# Designing a minibinder for a DUF1488 family protein

The target is a DUF1488 family protein from Rhodospirillales.

Target sequence: MALTFLNETPVYNPDRETLRMVGIAASGHVVCRVTKPAILACEQVAEASPTQLLEIFSRHRDLFEKTAQQKYLTGGQQPDGSILIGS

Starting binder: NNYSEEEYKKIFLEIGKKFGFSEGDARRLFRIFLKIKDEAKTLEEAKRLMEEIFRAVIAQRAN

Predicted starting complex, target first:
């Protein structure tokens, strides 16, 4: 079973500088973190507020979901089972 | 499995209440279950997937 993502906007965590997106798999759920640099790179901006980062993420959400899905299927999970996009 | 969408919805709403979700939130989330329901071959597997949806929402909102 592939990951199925929730249909709501994730919360940006400024302390971790990541946005957390959760996918559902047959065995449970998978935490996906998208880094601030990865979000900024989508539109080639140098800096953005948390609100602007969520807006950029939302415009490019399909890319991030596809990237997370590919990492999930190809063994790209971190040792703790999470998926990191942007490093 | 042979449960109707409405039967699944009733079960989903009951589980959502157990996890502390309002009926309105659970009704919106039911659409996610409909996308994955065919992965479940038994009612118990369907209930496990329903629980995972609520756990996933909690995990995503936690920050």
């Amino acid at each position: 079973m592939a990951l199925t993502f929730l249909n709501e906007t994730p919360v940006y965590n400024p302390d971790r500088e990541t946005l957390r997106m959760v996918g559902i798999a047959a065995s449970g759920h998978v935490v996906c973190r998208v880094t601030k640099p990865a979000i900024l790179a989508c539109e080639q901006v140098a800096e953005a507020s948390p609100t602007q980062l969520l807006e950029i993420f939302s415009r490019h959400r399909d890319l991030f979901e596809k990237t997370a899905q590919q990492k999930y299927l190809t063994g790209g999970q971190q040792p703790d089972g999470s998926i990191l996009i942007g490093s | 499995n042979n449960y109707s969408e409405e039967e699944y919805k009733k079960i989903f709403l009951e589980i959502g209440k157990k996890f502390g979700f309002s009926e309105g939130d659970a009704r919106r989330l039911f659409r996610i279950f409909l996308k994955i329901k065919d992965e479940a071959k038994t009612l118990e597997e369907a209930k496990r997937l329903m629980e995972e949806i609520f756990r996933a929402v909690i995990a995503q909102r936690a920050n």

All structures and binding changes here are computed predictions, not measurements.

## Design 1

Problem: How does predicted affinity change on mutating the binder's lysine 35 to glutamate, glutamate 39 to arginine, arginine 48 to lysine and glutamate 52 to alanine?

Solution: Predicted affinity falls, so the starting binder remains the incumbent, the best design so far. Arg39 gains hydrogen bonds to target Thr4 and the Met1 backbone. However, Ala52 cannot make glutamate's hydrogen bonds to target His29, a loss that may outweigh the gain.

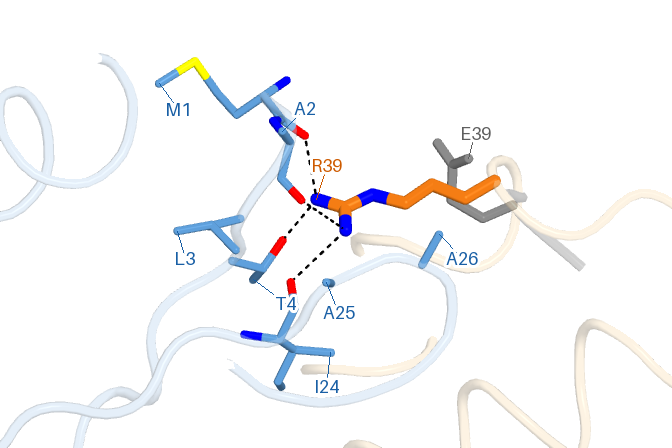
Glutamate 39 to arginine near target Met1 and Thr4, with the old side chain gray, the new one orange and target residues blue. Throughout, dashed lines are the polar contacts of just the one model drawn; only those that persist from model to model count as bonds in the text.

## Design 2

Problem: What's the verdict on mutating the binder's glutamate 52 to alanine and alanine 56 to lysine?

Solution: Unfavorable: predicted binding is much weaker, and the binder cannot be placed reliably. In the incumbent, Ala56 nestles against target Leu6, Ile24 and His29. A long, charged lysine probably cannot fit there, though losing Glu52's hydrogen bonds may also hurt.

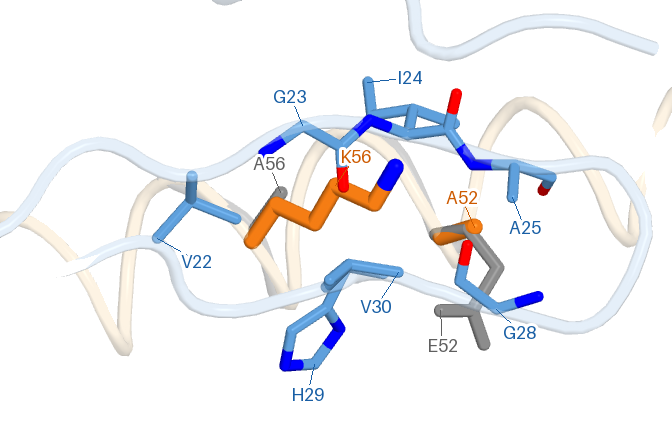
Alanine 56 to lysine and glutamate 52 to alanine, overlaid on the incumbent's pose near target Ile24, Gly28 and His29.

## Design 3

Problem: What does changing isoleucine 53 to phenylalanine and glutamine 60 to tryptophan do to the binder's affinity?

Solution: It lowers predicted affinity sharply, leaving no trustworthy complex. The incumbent's Ile53 rests on target Ile24, while its Gln60 hydrogen-bonds to the backbone of target Glu8 and Val22. Both aromatic replacements may be too bulky, and tryptophan lacks glutamine's ability to both donate and accept hydrogen bonds through its side chain.

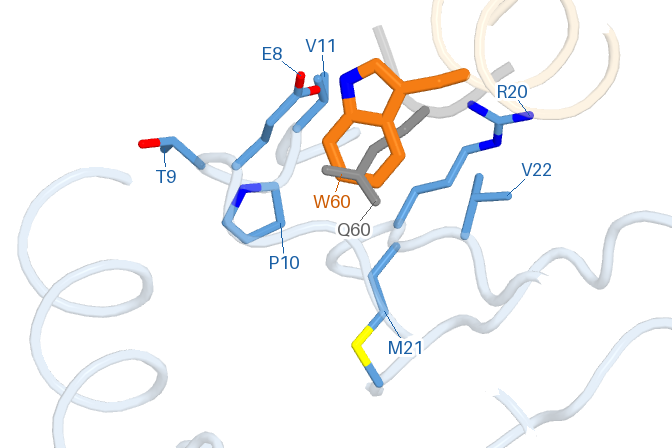
Glutamine 60 to tryptophan beside target Glu8, Pro10 and Val22.

## Design 4

Problem: Does mutating the binder's glutamate 52 to histidine and alanine 59 to valine weaken the interaction?

Solution: No, the modelled interaction tightens, and this becomes the incumbent. His52 trades glutamate's hydrogen bonds to target His29 for bonds to the backbone of Ala26 and Gly28, and lies against Ser27. Binder Val59 keeps alanine's contacts with target Arg20 and His29 while offering more nonpolar surface. Either mutation could be responsible.

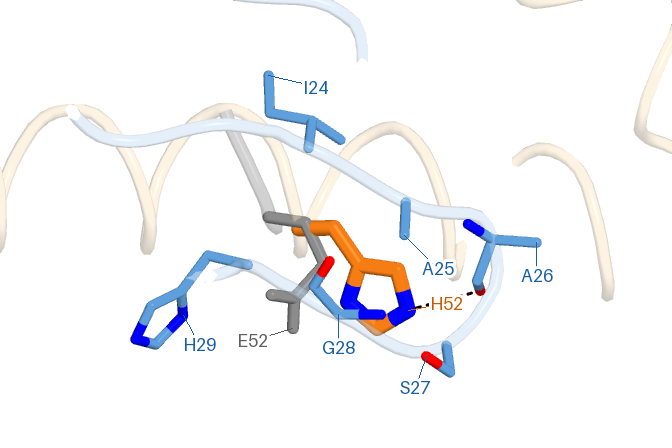
Glutamate 52 to histidine beside target Ala26, Ser27, Gly28 and His29.

## Design 5

Problem: After changing its serine 22 to proline and glutamate 39 to lysine, does the binder bind more or less avidly?

Solution: Apparently neither; predicted binding looks unchanged, and the incumbent stays. Binder position 22 lies in a loop and makes no lasting target contact either way. Lys39 hydrogen-bonds to the backbone of target Met1, which glutamate only grazed, but a bond to a possibly mobile chain end may be worth little.

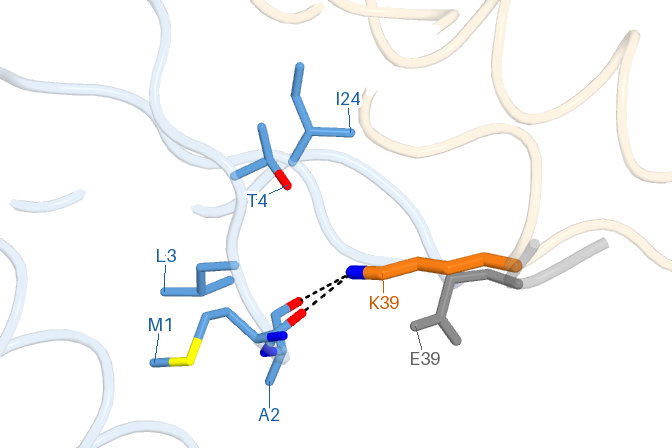
Glutamate 39 to lysine near target Met1, Ala2 and Thr4.

## Design 6

Problem: How does predicted affinity respond to mutating the binder's glutamate 39 to lysine and leucine 49 to glutamate?

Solution: Predicted affinity falls steeply, and the binding geometry becomes uncertain. Lys39 was tolerated in design 5, so suspicion falls on Glu49. The leucine it replaces covers target Ala26, whose methyl group offers nothing to compensate for burying a charge.

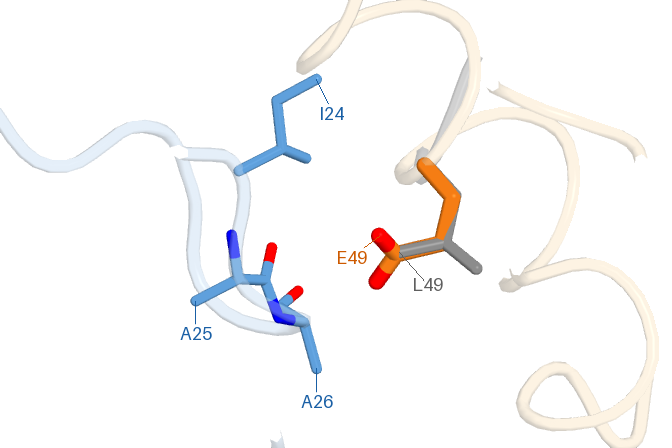
Leucine 49 to glutamate, overlaid on the incumbent's pose near target Ile24, Ala25 and Ala26.

## Design 7

Problem: What's the verdict on changing the binder's leucine 49 to threonine, isoleucine 53 to asparagine, alanine 56 to glycine and valine 59 to isoleucine?

Solution: Unfavorable: far weaker predicted binding, without a dependable placement. The original residues form a nonpolar stripe on helix 3 facing target Ala26, Ile24, Leu6 and His29. Polar replacements plausibly spoil that stripe, and glycine may loosen the helix.

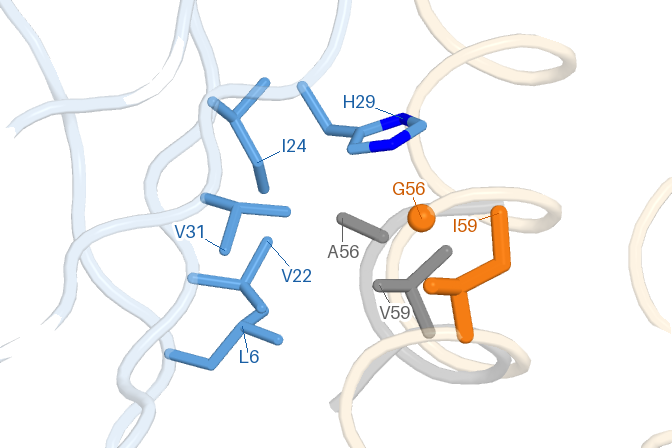
Valine 59 to isoleucine and alanine 56 to glycine, overlaid on the incumbent's pose near target Leu6, Ile24 and His29.

## Design 8

Problem: What does mutating isoleucine 36 to methionine and histidine 52 to tyrosine do to the binder's affinity?

Solution: It lowers predicted affinity. Met36 retains contact with target Thr4 and also reaches Ile24. Binder Tyr52 lies across target Ala26, Ser27 and Gly28 but loses histidine's backbone hydrogen bonds, suggesting that this turn needs a polar partner as well as cover.

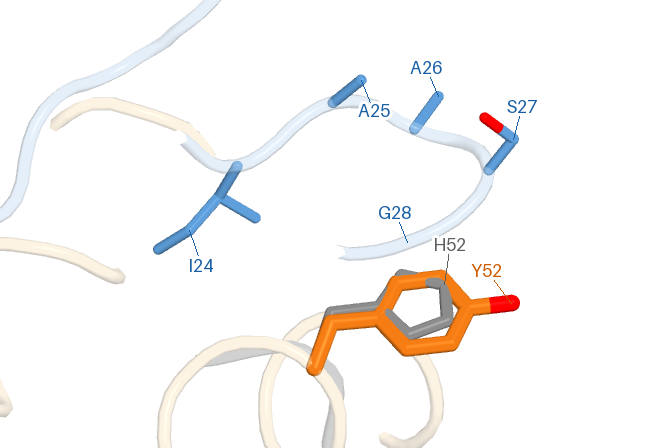
Histidine 52 to tyrosine beside target Ala26, Ser27 and Gly28.

## Design 9

Problem: Does changing the binder's leucine 49 to methionine and glutamine 60 to histidine weaken the interaction?

Solution: Yes, the predicted interaction weakens greatly. Met49 still meets target Ala26. Binder His60 finds new hydrogen bonds, to target Arg20 and the Thr9 backbone, but gives up glutamine's bonds to the Arg20 and Val22 backbone. Contacts also shift along binder helix 2, hinting that the ring changes how the whole binder sits.

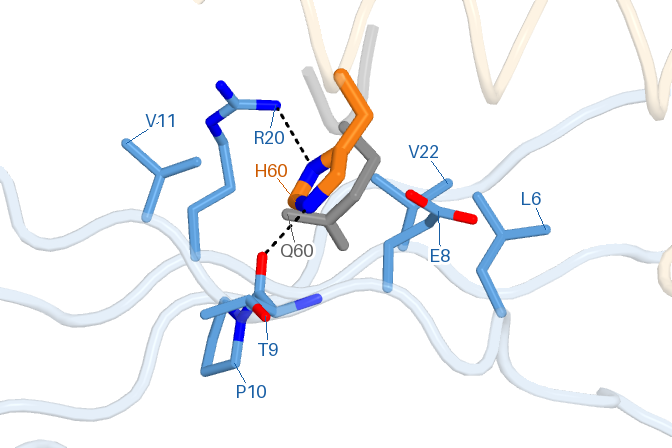
Glutamine 60 to histidine among target Thr9, Pro10, Arg20 and Val22.

## Design 10

Problem: After mutating its isoleucine 36 to methionine and glutamate 39 to lysine, does the binder bind more or less avidly?

Solution: More avidly, the prediction suggests, and both mutations enter the incumbent. Flexible Met36 extends beyond target Thr4 to Ile24 and Ala25. Binder Lys39 settles against target Ala26, and His52 gains a hydrogen bond to the target's Ser27 backbone. Neither mutation brought a gain with its earlier partners, so they may cooperate, or those partners may have masked a benefit.

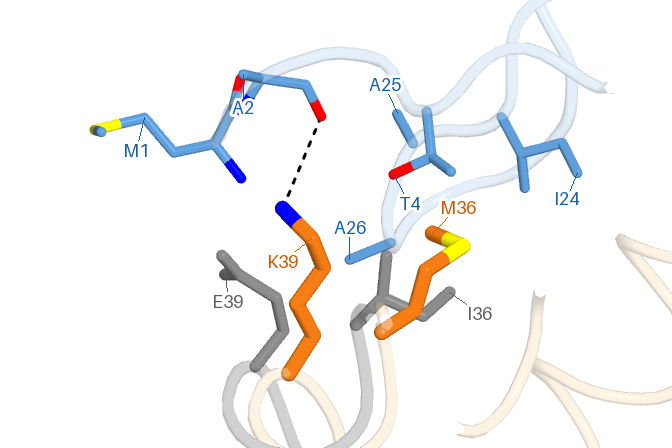
Isoleucine 36 to methionine and glutamate 39 to lysine near target Thr4, Ile24, Ala25 and Ala26.

## Design 11

Problem: What happens to predicted affinity on changing the binder's lysine 39 to arginine and isoleucine 53 to valine?

Solution: Predicted affinity falls sharply. Arg39 leaves target Ala26 to hydrogen-bond with Thr4 and the Ala2 backbone, while binder Val53 keeps touching target Ile24. Binder His52 switches its bond from target Ser27 to Gly28, and Ala56 loses target His29. These modest shifts do not readily explain so large a drop.

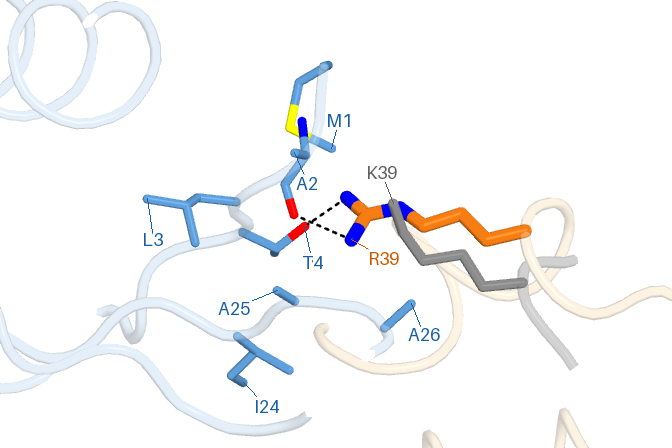
Lysine 39 to arginine near target Ala2, Thr4 and Ala26.

## Design 12

Problem: What's the verdict on mutating the binder's methionine 36 to isoleucine and histidine 52 to alanine?

Solution: Unfavorable: weaker predicted binding. Ile36 keeps target Thr4 but loses Ile24 and Ala25. Binder Ala52 touches only target Gly28, with no hydrogen bond to Ser27. Both mutations withdraw from the same stretch of target, so both may contribute.

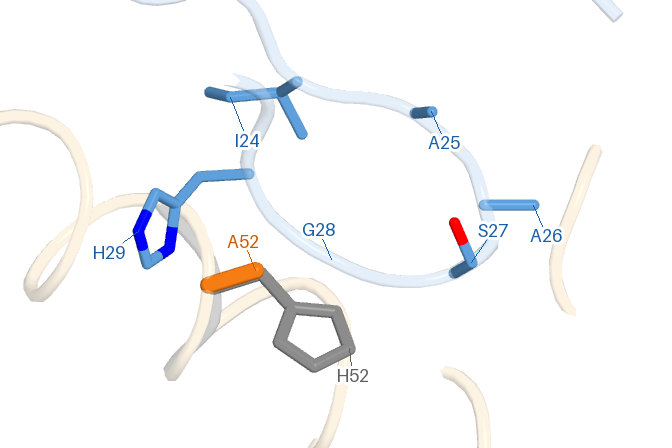
Histidine 52 to alanine beside target Ser27 and Gly28.

## Design 13

Problem: What does changing lysine 35 to glutamine, alanine 56 to lysine, valine 57 to leucine and valine 59 to alanine do to the binder's affinity?

Solution: It greatly lowers predicted affinity, and no convincing complex emerges. As in design 2, Lys56 probably crowds target Ile24 and His29. Enlarging binder Val57 against target Leu6, or trimming Val59 against target His29, could add to the damage.

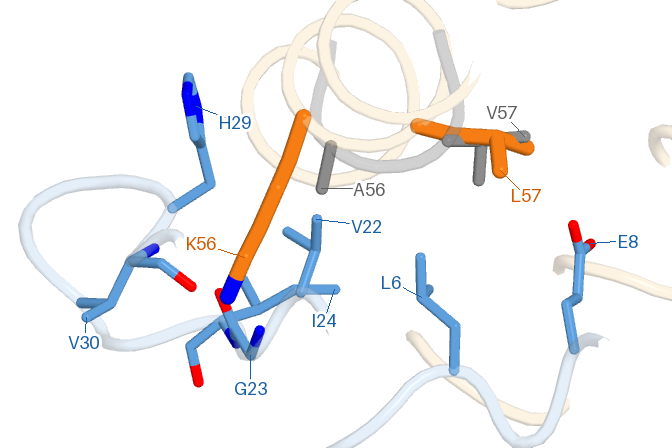
Alanine 56 to lysine and valine 57 to leucine, overlaid on the incumbent's pose near target Leu6, Ile24 and His29.

## Design 14

Problem: Does mutating the binder's isoleucine 32 to lysine, methionine 36 to phenylalanine, leucine 49 to isoleucine and alanine 56 to valine weaken the interaction?

Solution: Yes, the computed interaction weakens severely, and its geometry is unresolved. Lys32 brings charge near target Leu6, while Phe36 and Val56 add rigid bulk where methionine and alanine met target Ile24. Any of these could disrupt the fit.

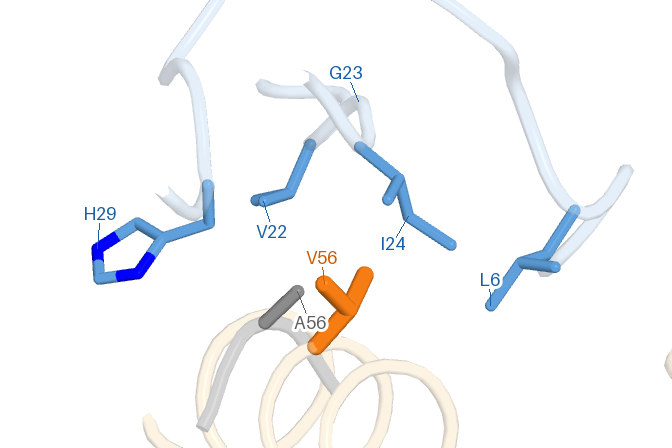
Alanine 56 to valine near target Leu6, Val22, Ile24 and His29.

## Design 15

Problem: After changing its arginine 55 to tyrosine and alanine 56 to proline, does the binder bind more or less avidly?

Solution: Far less avidly, by prediction, with no reliable bound arrangement. Binder Arg55 only brushes target His29, so proline is the likelier cause. Lacking a backbone amide hydrogen, it may distort helix 3 just where Ala56 meets target Ile24.

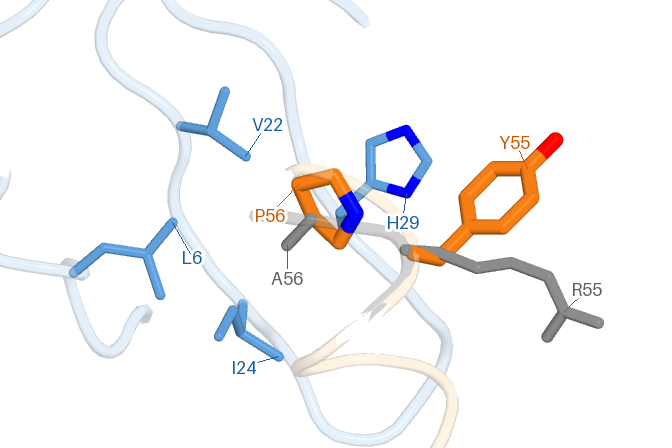
Alanine 56 to proline and arginine 55 to tyrosine, overlaid on the incumbent's pose near target Ile24 and His29.

## Design 16

Problem: How does predicted affinity change on mutating the binder's lysine 35 to phenylalanine and glutamine 60 to alanine?

Solution: Predicted affinity plunges, and the binder's position becomes doubtful. The incumbent's Lys35 merely skims target Thr4 and Asn7, whereas its Gln60 contacts target Leu6 and hydrogen-bonds to the Arg20 and Val22 backbone. Removing that amide probably removes an anchor.

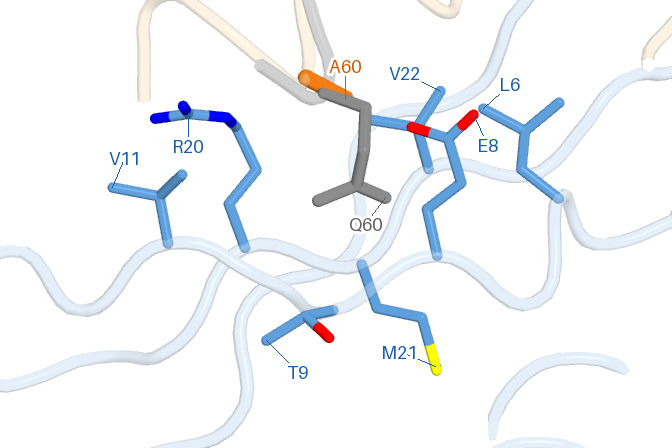
Glutamine 60 to alanine, overlaid on the incumbent's pose near target Leu6, Arg20 and Val22.

## Design 17

Problem: What's the verdict on changing the binder's lysine 39 to glutamate and histidine 52 to alanine?

Solution: Unfavorable: binding is predicted to weaken. Glu39 touches target Met1 instead of Ala26, and binder Ala52 again forfeits the bond to target Ser27. Every design containing Ala52 has lost ground, suggesting that hydrogen bonding matters here, although alanine is never tested alone.

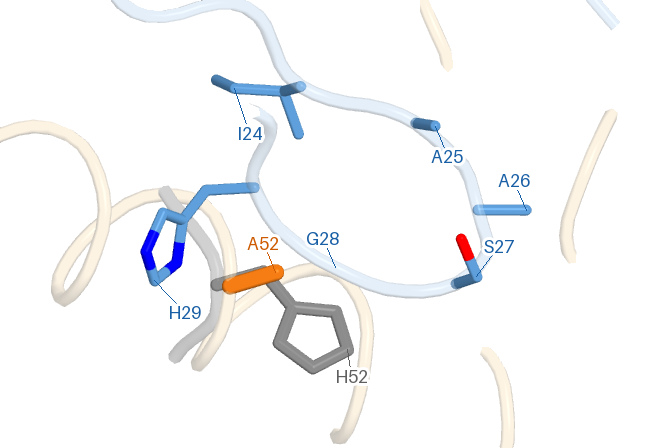
Histidine 52 to alanine near target Ala26, Ser27 and Gly28.

## Design 18

Problem: What does mutating leucine 49 to isoleucine, histidine 52 to asparagine, isoleucine 53 to valine and alanine 62 to glycine do to the binder's affinity?

Solution: It raises predicted affinity, making this the incumbent. Ile49 sits against target Ala26, which leucine had only been grazing. Binder Asn52 hydrogen-bonds to the backbone of target Ala25 and Ala26 instead of Ser27. Binder Val53 retains target Ile24, while Gly62 loses a backbone bond to target Arg20. Binder Ala56 and Val59 now reach target Val22, so smaller side chains may let the helix seat better, though no single mutation can take the credit.

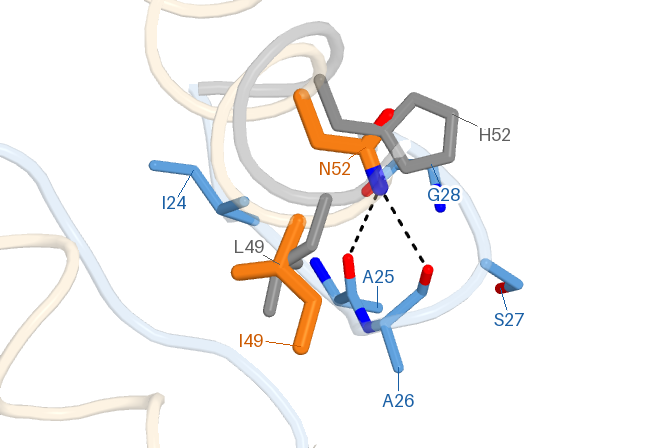
Histidine 52 to asparagine and leucine 49 to isoleucine beside target Ala25, Ala26 and Gly28.

## What this target wants

Design 18 is the best overall, with far stronger predicted binding than the start. It carries forward Met36, Lys39, Ile49, Asn52, Val53, Val59 and Gly62.

Final binder: NNYSEEEYKKIFLEIGKKFGFSEGDARRLFRIFLKMKDKAKTLEEAKRIMENVFRAVIVQRGN

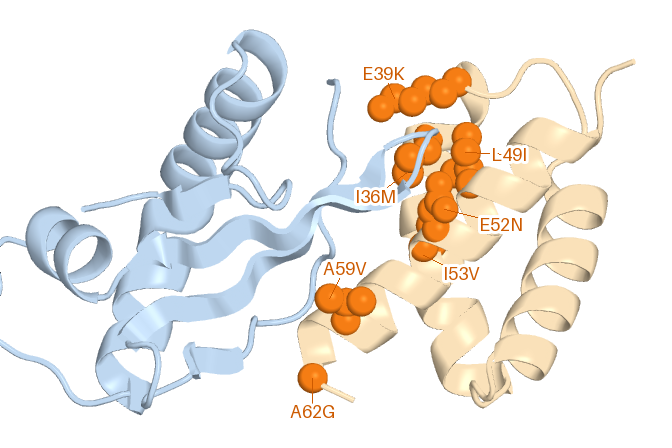
The final complex, with the target pale blue, the binder pale orange and side chains that differ from the start as orange spheres.

The predictions favor a nonpolar face on binder helix 3, where Ile49, Val53, Ala56, Val57 and Val59 cover target Leu6, Val22, Ile24, Ala26 and His29. Polar side chains flank its center and bond to the target's backbone: asparagine or histidine at binder position 52, and glutamine at 60. Binder Arg61 adds a salt bridge to target Glu8. On helix 2, Ile32 and Lys35 meet target Leu6 and Thr4, and the favored pairing is flexible Met36, reaching target Ile24 and Ala25, with Lys39.

Because mutations always come in groups, individual preferences remain inferences. The predictions favor avoiding anything larger than alanine or helix-breaking at binder position 56, charged or polar residues at 49 and 53, alanine or tyrosine at 52, arginine at 39, and replacement of Gln60.